The target is an NADPH-dependent ferric siderophore reductase from Betaproteobacteria, or possibly one domain of it. Its site spans several β-strands, a helix and nearby loops, and the binder is a 117-residue nanobody. Every structure and binding outcome here is computed, with binding judged from the modelled interface rather than measured.

Target sequence: MIPTGFDWHLLIGDDTALPAIARRLEELPAGTRAAAVIEVADPSARIEFTTRAELHLVWCYRNETGYRGEPLLQAVREIYLPEDGEGYVWAAGESATMRAVRYHLCTERGVDKSRIRAASYWKQGAVAVHENLDD

Starting nanobody: DVQLVESGGGVVQPGGSLRLSCVASGYTGSFAYMGWYRQAPGKEREKVAHIGILNATKYADSAKGRFTISRDESKNTVYLQMNSLRPEDTAAYYCRAVDFGGRPDYWGQGTLVTVSS

Predicted structure:
Amino acid sequence: MIPTGFDWHLLIGDDTALPAIARRLEELPAGTRAAAVIEVADPSARIEFTTRAELHLVWCYRNETGYRGEPLLQAVREIYLPEDGEGYVWAAGESATMRAVRYHLCTERGVDKSRIRAASYWKQGAVAVHENLDD
Amino acid sequence: DVQLVESGGGVVQPGGSLRLSCVASGYTGSFAYMGWYRQAPGKEREKVAHIGILNATKYADSAKGRFTISRDESKNTVYLQMNSLRPEDTAAYYCRAVDFGGRPDYWGQGTLVTVSS
């Protein structure tokens, strides 16, 4: 369920989160400010989203070394967050990456813990895992 | 090939207005941010304004209150509305687009703005 009453929404994820990101984008009210930062293997893995939101969509691609999560985390560290309005952050993907994303946003950028939900959909080297990340 | 094409420059009297446009082509997706820089004769290139995801904007002190950056996300186009122009705003104005990963910075060829009586 998407929380209401926020001025902007930021969705962060990898290819395992694409269906959830797509559903969330479809549910956002018309005119909502939204951005999605999504890591996939390469440009052929991109999809089109149906949304009434004002969406800024940014794709990250895995580098030749095969380090998953690094392009996504780096992109999140490079974004400028709005200084105005109340925002909500939703993130899902690989466990270590999501922990790093949450740590960066909450500790280094000052995002309130009540304004972020980060979930682990999988863990490198493990069978599929889904958990919500908390402090 | 990624190309940034600026337009909207010209000659205008002090106090006048101009609207610059920068259209990006040859790029699939959206940039991390886009923005405007300017370079006056004999001076170093300086940032004027940029706009990122969620329409997060930042302005140089010299531009605050007079210039407004905006974006049409569906067209990878960024605009700079310049009001209350002064002779010291005379410069070549360049569009810049930045992708994530610090890799390609894309620059346009520039559009000239001349503010004179």

Numbering runs sequentially along each chain, not by an antibody scheme. Each design is compared with the parent sequence, the best so far, and its swaps are dropped unless it becomes the new parent.

The first design combines F31Y, A56N, F100Y and G101S. In the nanobody's CDR3, F100 lies against target V58, A75, E78 and I79, and the G101 backbone hydrogen-bonds to target E78. Binder F31 bonds through its backbone to target H56, while A56 rests on target Y80 and P82. Predicted affinity falls. The model finds no reliable pose, and no single swap can be blamed.

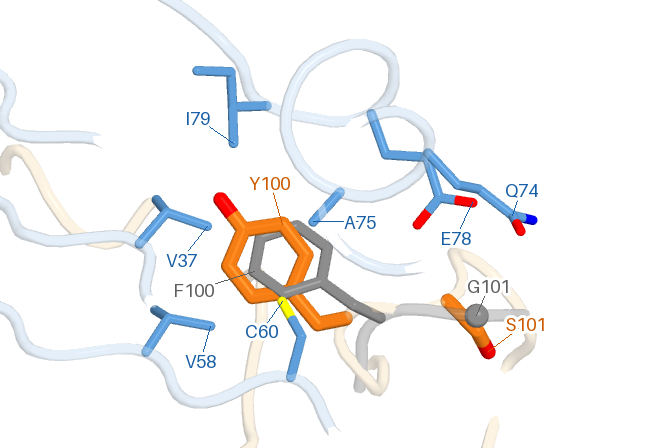
F100Y and G101S overlaid on the parent's pose near target V58, A75, E78 and I79, with old side chains gray, new ones orange and target residues blue. Here and below, any dashes link polar atoms that lie close in one sampled model; only those that persist from model to model count as bonds in the text.

Another design carries S30F, L54S, N55A and F100V. Binder S30 touches target H56 and pairs backbones with target L57. Binder L54 contacts target W8, A34, A35 and P82, with a backbone bond to target R33, which N55 only grazes. F100 holds the CDR3 patch. This design scores below the parent and has no dependable pose, perhaps because several contact points change together.

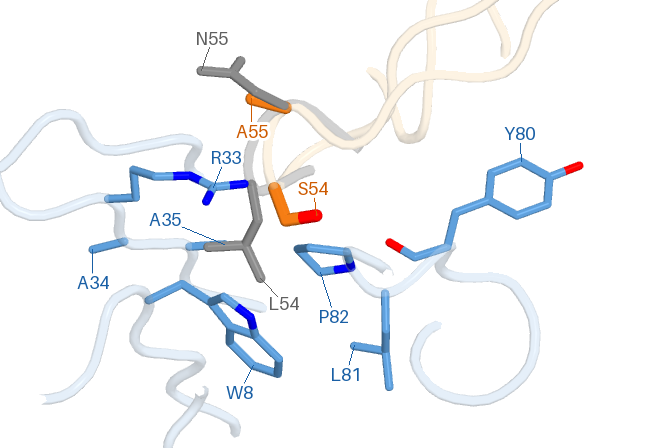
L54S and N55A overlaid on the parent's pose near target W8, R33 and P82.

Y33L replaces a CDR1 ring that lies against target Y80. Predicted binding is about unchanged. Leucine keeps that contact and binder H50 gains a hydrogen bond to the same tyrosine, so an aromatic ring seems unnecessary here.

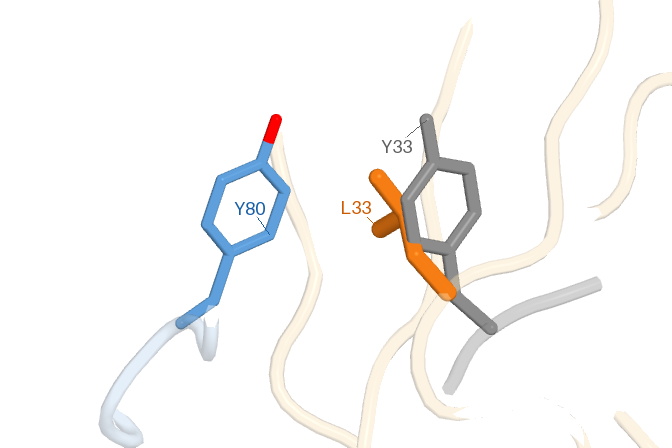
Y33L beside target Y80.

Y33L returns alongside G29S, A56G and D99E. Binder Y33 and A56 both lean on target Y80, A56 also meets target P82, G29 skims target L57, and D99 has no consistent partner. Predicted affinity rises sharply, and this becomes the parent sequence with all four swaps.

Binder S29 now hydrogen-bonds to the backbone of target W59, and L33 stays on target Y80. G56 and E99 touch the target only lightly, while binder N55 settles against target R33. The new bond plausibly helps, though this design alone cannot apportion the credit.

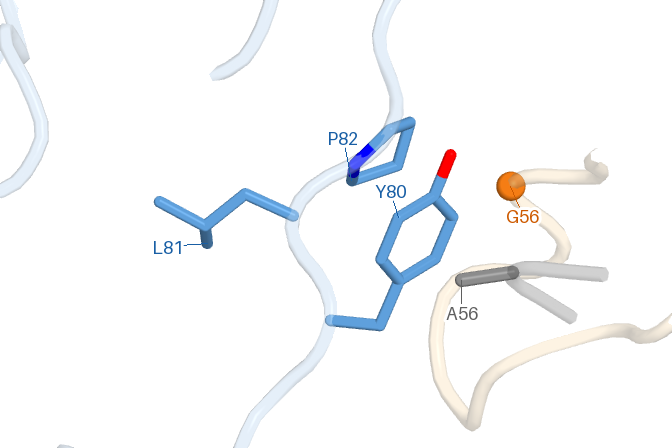
A56G beside target Y80, L81 and P82.

G101S adds a side chain to the glycine whose backbone bonds to target E78. Predicted binding is much weaker. The serine makes no lasting target contact, so that bond is gone. The loop may need glycine's flexibility or small size to present its backbone to the helix.

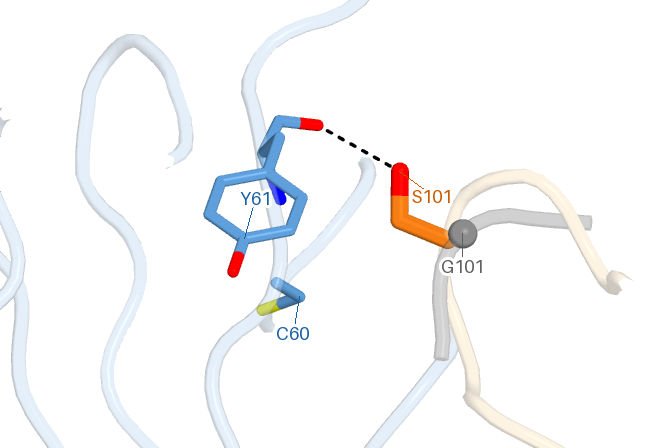
G101S near target C60 and Y61, with the parent laid onto the new pose.

F100W enlarges the ring that sits among target V58, A75, E78 and I79. The predicted effect is strongly negative, and no trustworthy pose emerges. The indole is probably too bulky for this space between strand and helix.

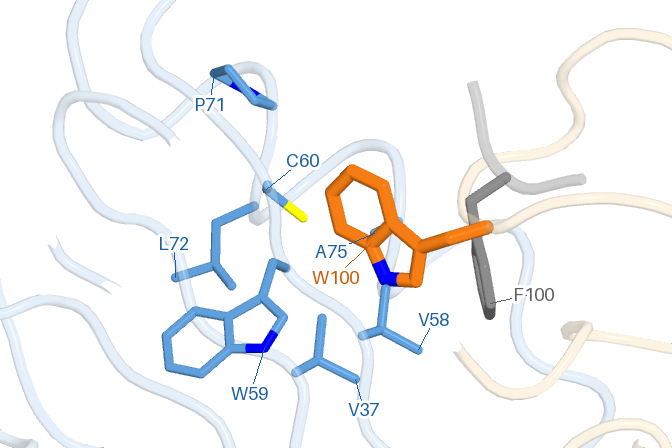
F100W overlaid on the parent's pose near target V58, W59, L72 and A75.

S29G undoes the swap that gave CDR1 its hydrogen bond to the backbone of target W59. By the model, this design is less likely to bind. Glycine merely brushes target L57, which suggests that the serine hydroxyl accounts for part of the earlier gain.

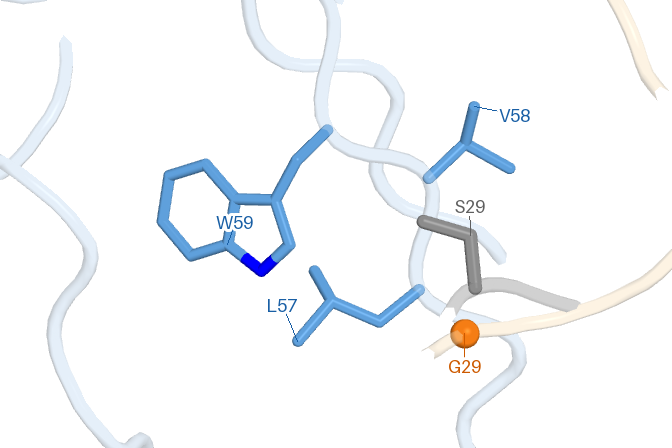
S29G beside target L57, V58 and W59.

F100L puts a branched aliphatic side chain in place of the ring contacting target V58, A75, E78 and I79. Predicted affinity falls steeply, with no convincing pose. Since tryptophan also fares badly, hydrophobicity alone seems insufficient, and the patch likely suits phenylalanine's size and flat shape.

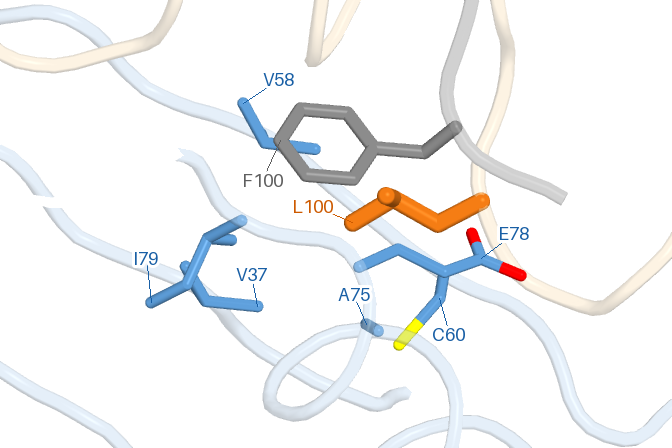
F100L near target V58, A75, E78 and I79.

S30N changes the serine that touches target H56 and hydrogen-bonds to the backbone of target L57. The design scores level with the parent. Asparagine only grazes target V58 and W59, and binder S29 loses its bond, while binder H50 regains contact with target Y80. The contacts do not readily explain why so much loss costs so little.

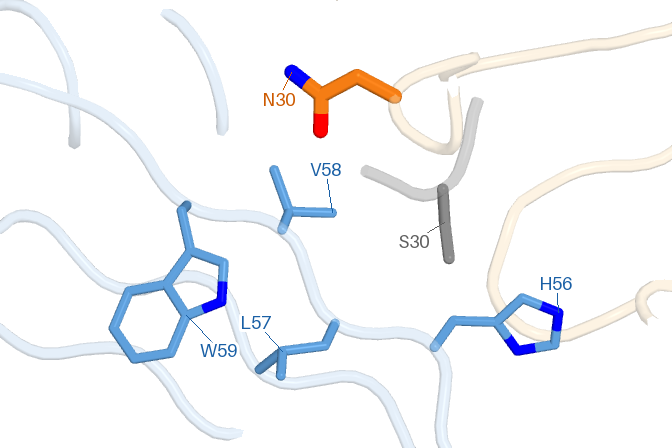
S30N beside target H56, L57, V58 and W59.

S30G strips the side chain from that same serine beside target H56 and L57. Here predicted binding is weaker. Glycine has no stable contact, and binder R71 no longer rests on target H56. Given that asparagine is tolerated, a small polar side chain may help hold the loop in shape.

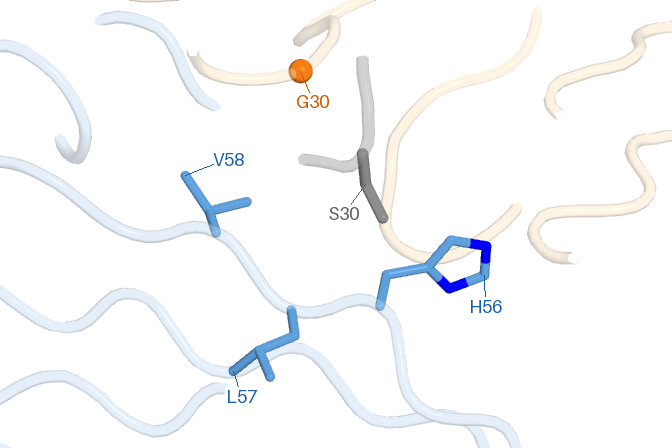
S30G beside target H56, L57 and V58.

S30H, H50I, L54Y and F100I come together in one design. Binder S30 lies along target L57, H50 just reaches target Y80, L54 sits by target W8 and P82, and F100 meets the helix. The result scores far below the parent, and the model cannot place it with confidence. Losing F100 could be enough, but the swaps are not separated.

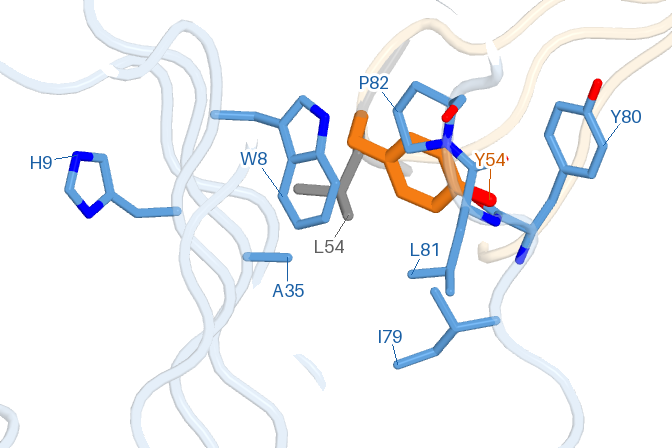
L54Y overlaid on the parent's pose near target W8, A35, I79 and P82.

L54S, on its own, removes the CDR2 leucine that contacts target W8, A34, A35 and P82 and bonds through its backbone to target R33. The predicted effect is neutral. However, the nanobody docks differently, with the serine backbone bonding to target D84. Leucine may therefore help select the original pose, even though a comparable one is available without it.

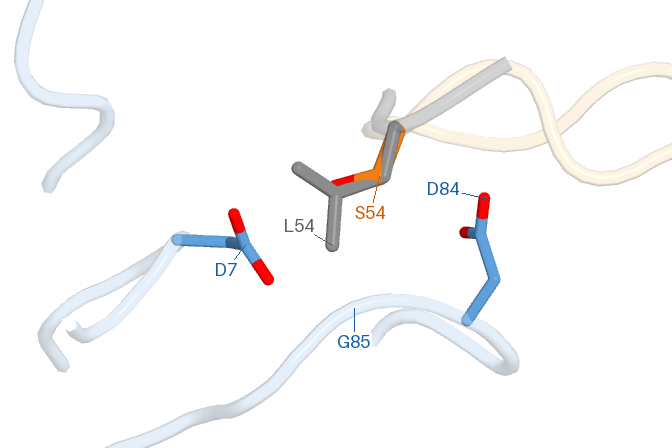
L54S near target D7, D84 and G85, with the parent laid onto the new pose.

The next design joins S30N, I53L, L54I and K58Y. Binder I53 nestles against target A35, H56 and I79, with L54 close by on target W8 and P82. S30 pairs with target L57, and K58 skims target Y80. The model rates this design far less likely to bind and gives it no reliable pose. S30N is neutral alone, so the cause probably involves the other swaps, possibly the altered branching at 53 and 54.

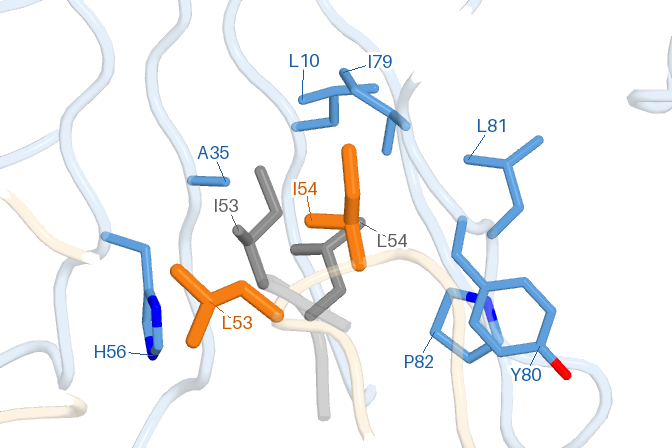
I53L and L54I overlaid on the parent's pose near target L10, A35, H56 and I79.

S29W, N55Y, T57I and F100R replace four contacting residues. Binder S29 bonds to target W59, N55 rests on target R33, the T57 backbone bonds to target Y80, and F100 covers target V58 and I79. Predicted affinity drops a long way, and the pose is uncertain. Burying arginine's charge in a largely nonpolar patch is one likely cost, as is losing the S29 hydroxyl.

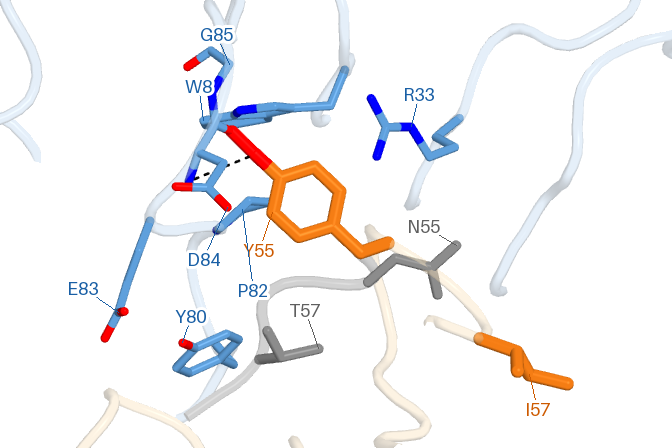
N55Y and T57I near target R33, Y80 and P82.

S30L puts a larger, nonpolar residue where serine meets target H56 and L57. The predicted effect is large and negative. No credible pose is found. Leucine is similar in size to the tolerated asparagine, so its inability to hydrogen-bond beside an exposed strand may matter more than its bulk.

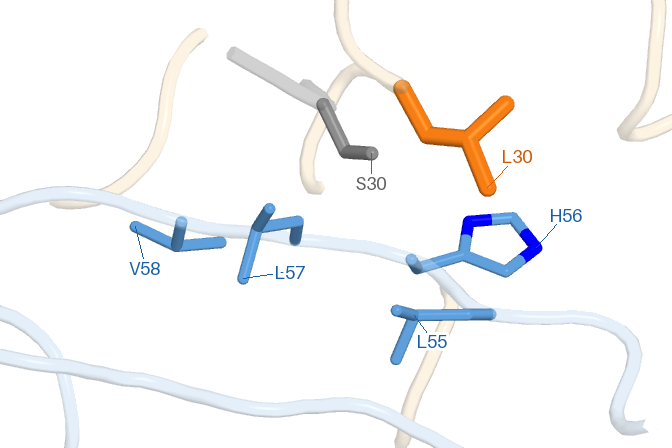
S30L overlaid on the parent's pose near target L55, H56, L57 and V58.

N55G removes the CDR2 side chain that rests against target R33. Predicted binding is much stronger, and this design becomes the parent sequence. Glycine itself hardly touches that arginine, but binder L54 trades target A35 for target L10, binder T28 regains target R46, and binder H50 returns to target Y80. Glycine may let the turn relax so that its neighbours fit better.

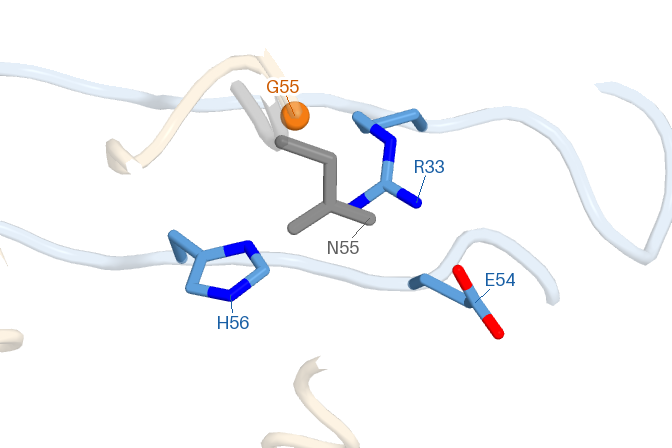
N55G near target R33, E54 and H56.

This is the best design overall, carrying G29S, Y33L, N55G, A56G and D99E. It scores far above the starting nanobody, and its modelled interface is confident.

Final nanobody: DVQLVESGGGVVQPGGSLRLSCVASGYTSSFALMGWYRQAPGKEREKVAHIGILGGTKYADSAKGRFTISRDESKNTVYLQMNSLRPEDTAAYYCRAVEFGGRPDYWGQGTLVTVSS

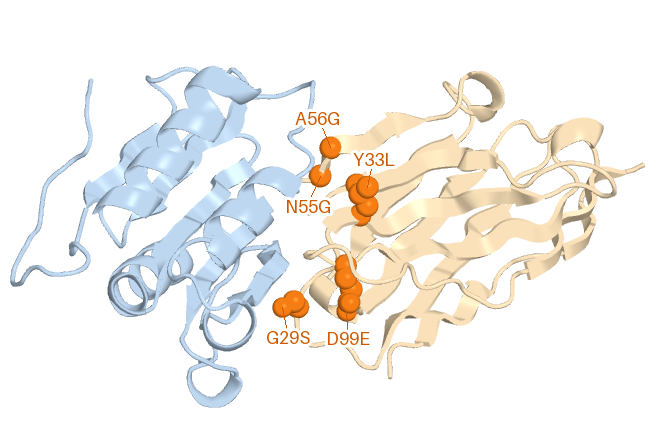
The whole final complex, with the target pale blue, the binder pale orange and side chains that differ from the start as orange spheres.

For this target, the predictions favor phenylalanine at binder position 100, against target V58, A75, E78 and I79, followed by glycine at 101 to bond with target E78. In CDR1 they favor serines at 29 and 30 along the backbone of target W59 and L57, with asparagine tolerated at 30. Either leucine or tyrosine at 33 can cover target Y80.

In CDR2, the favored pose uses I53 against target A35, H56 and I79, and L54 against target W8, L10, I79 and P82, although neither is shown to be essential. Glycine is preferred over asparagine at 55, while G56 and E99 are never tested alone. Framework R71 and E73 add contacts with target H56. The predictions argue against tryptophan or leucine at 100, serine at 101, glycine at 29 or 30, leucine at 30, and replacing several of the main contact residues at once.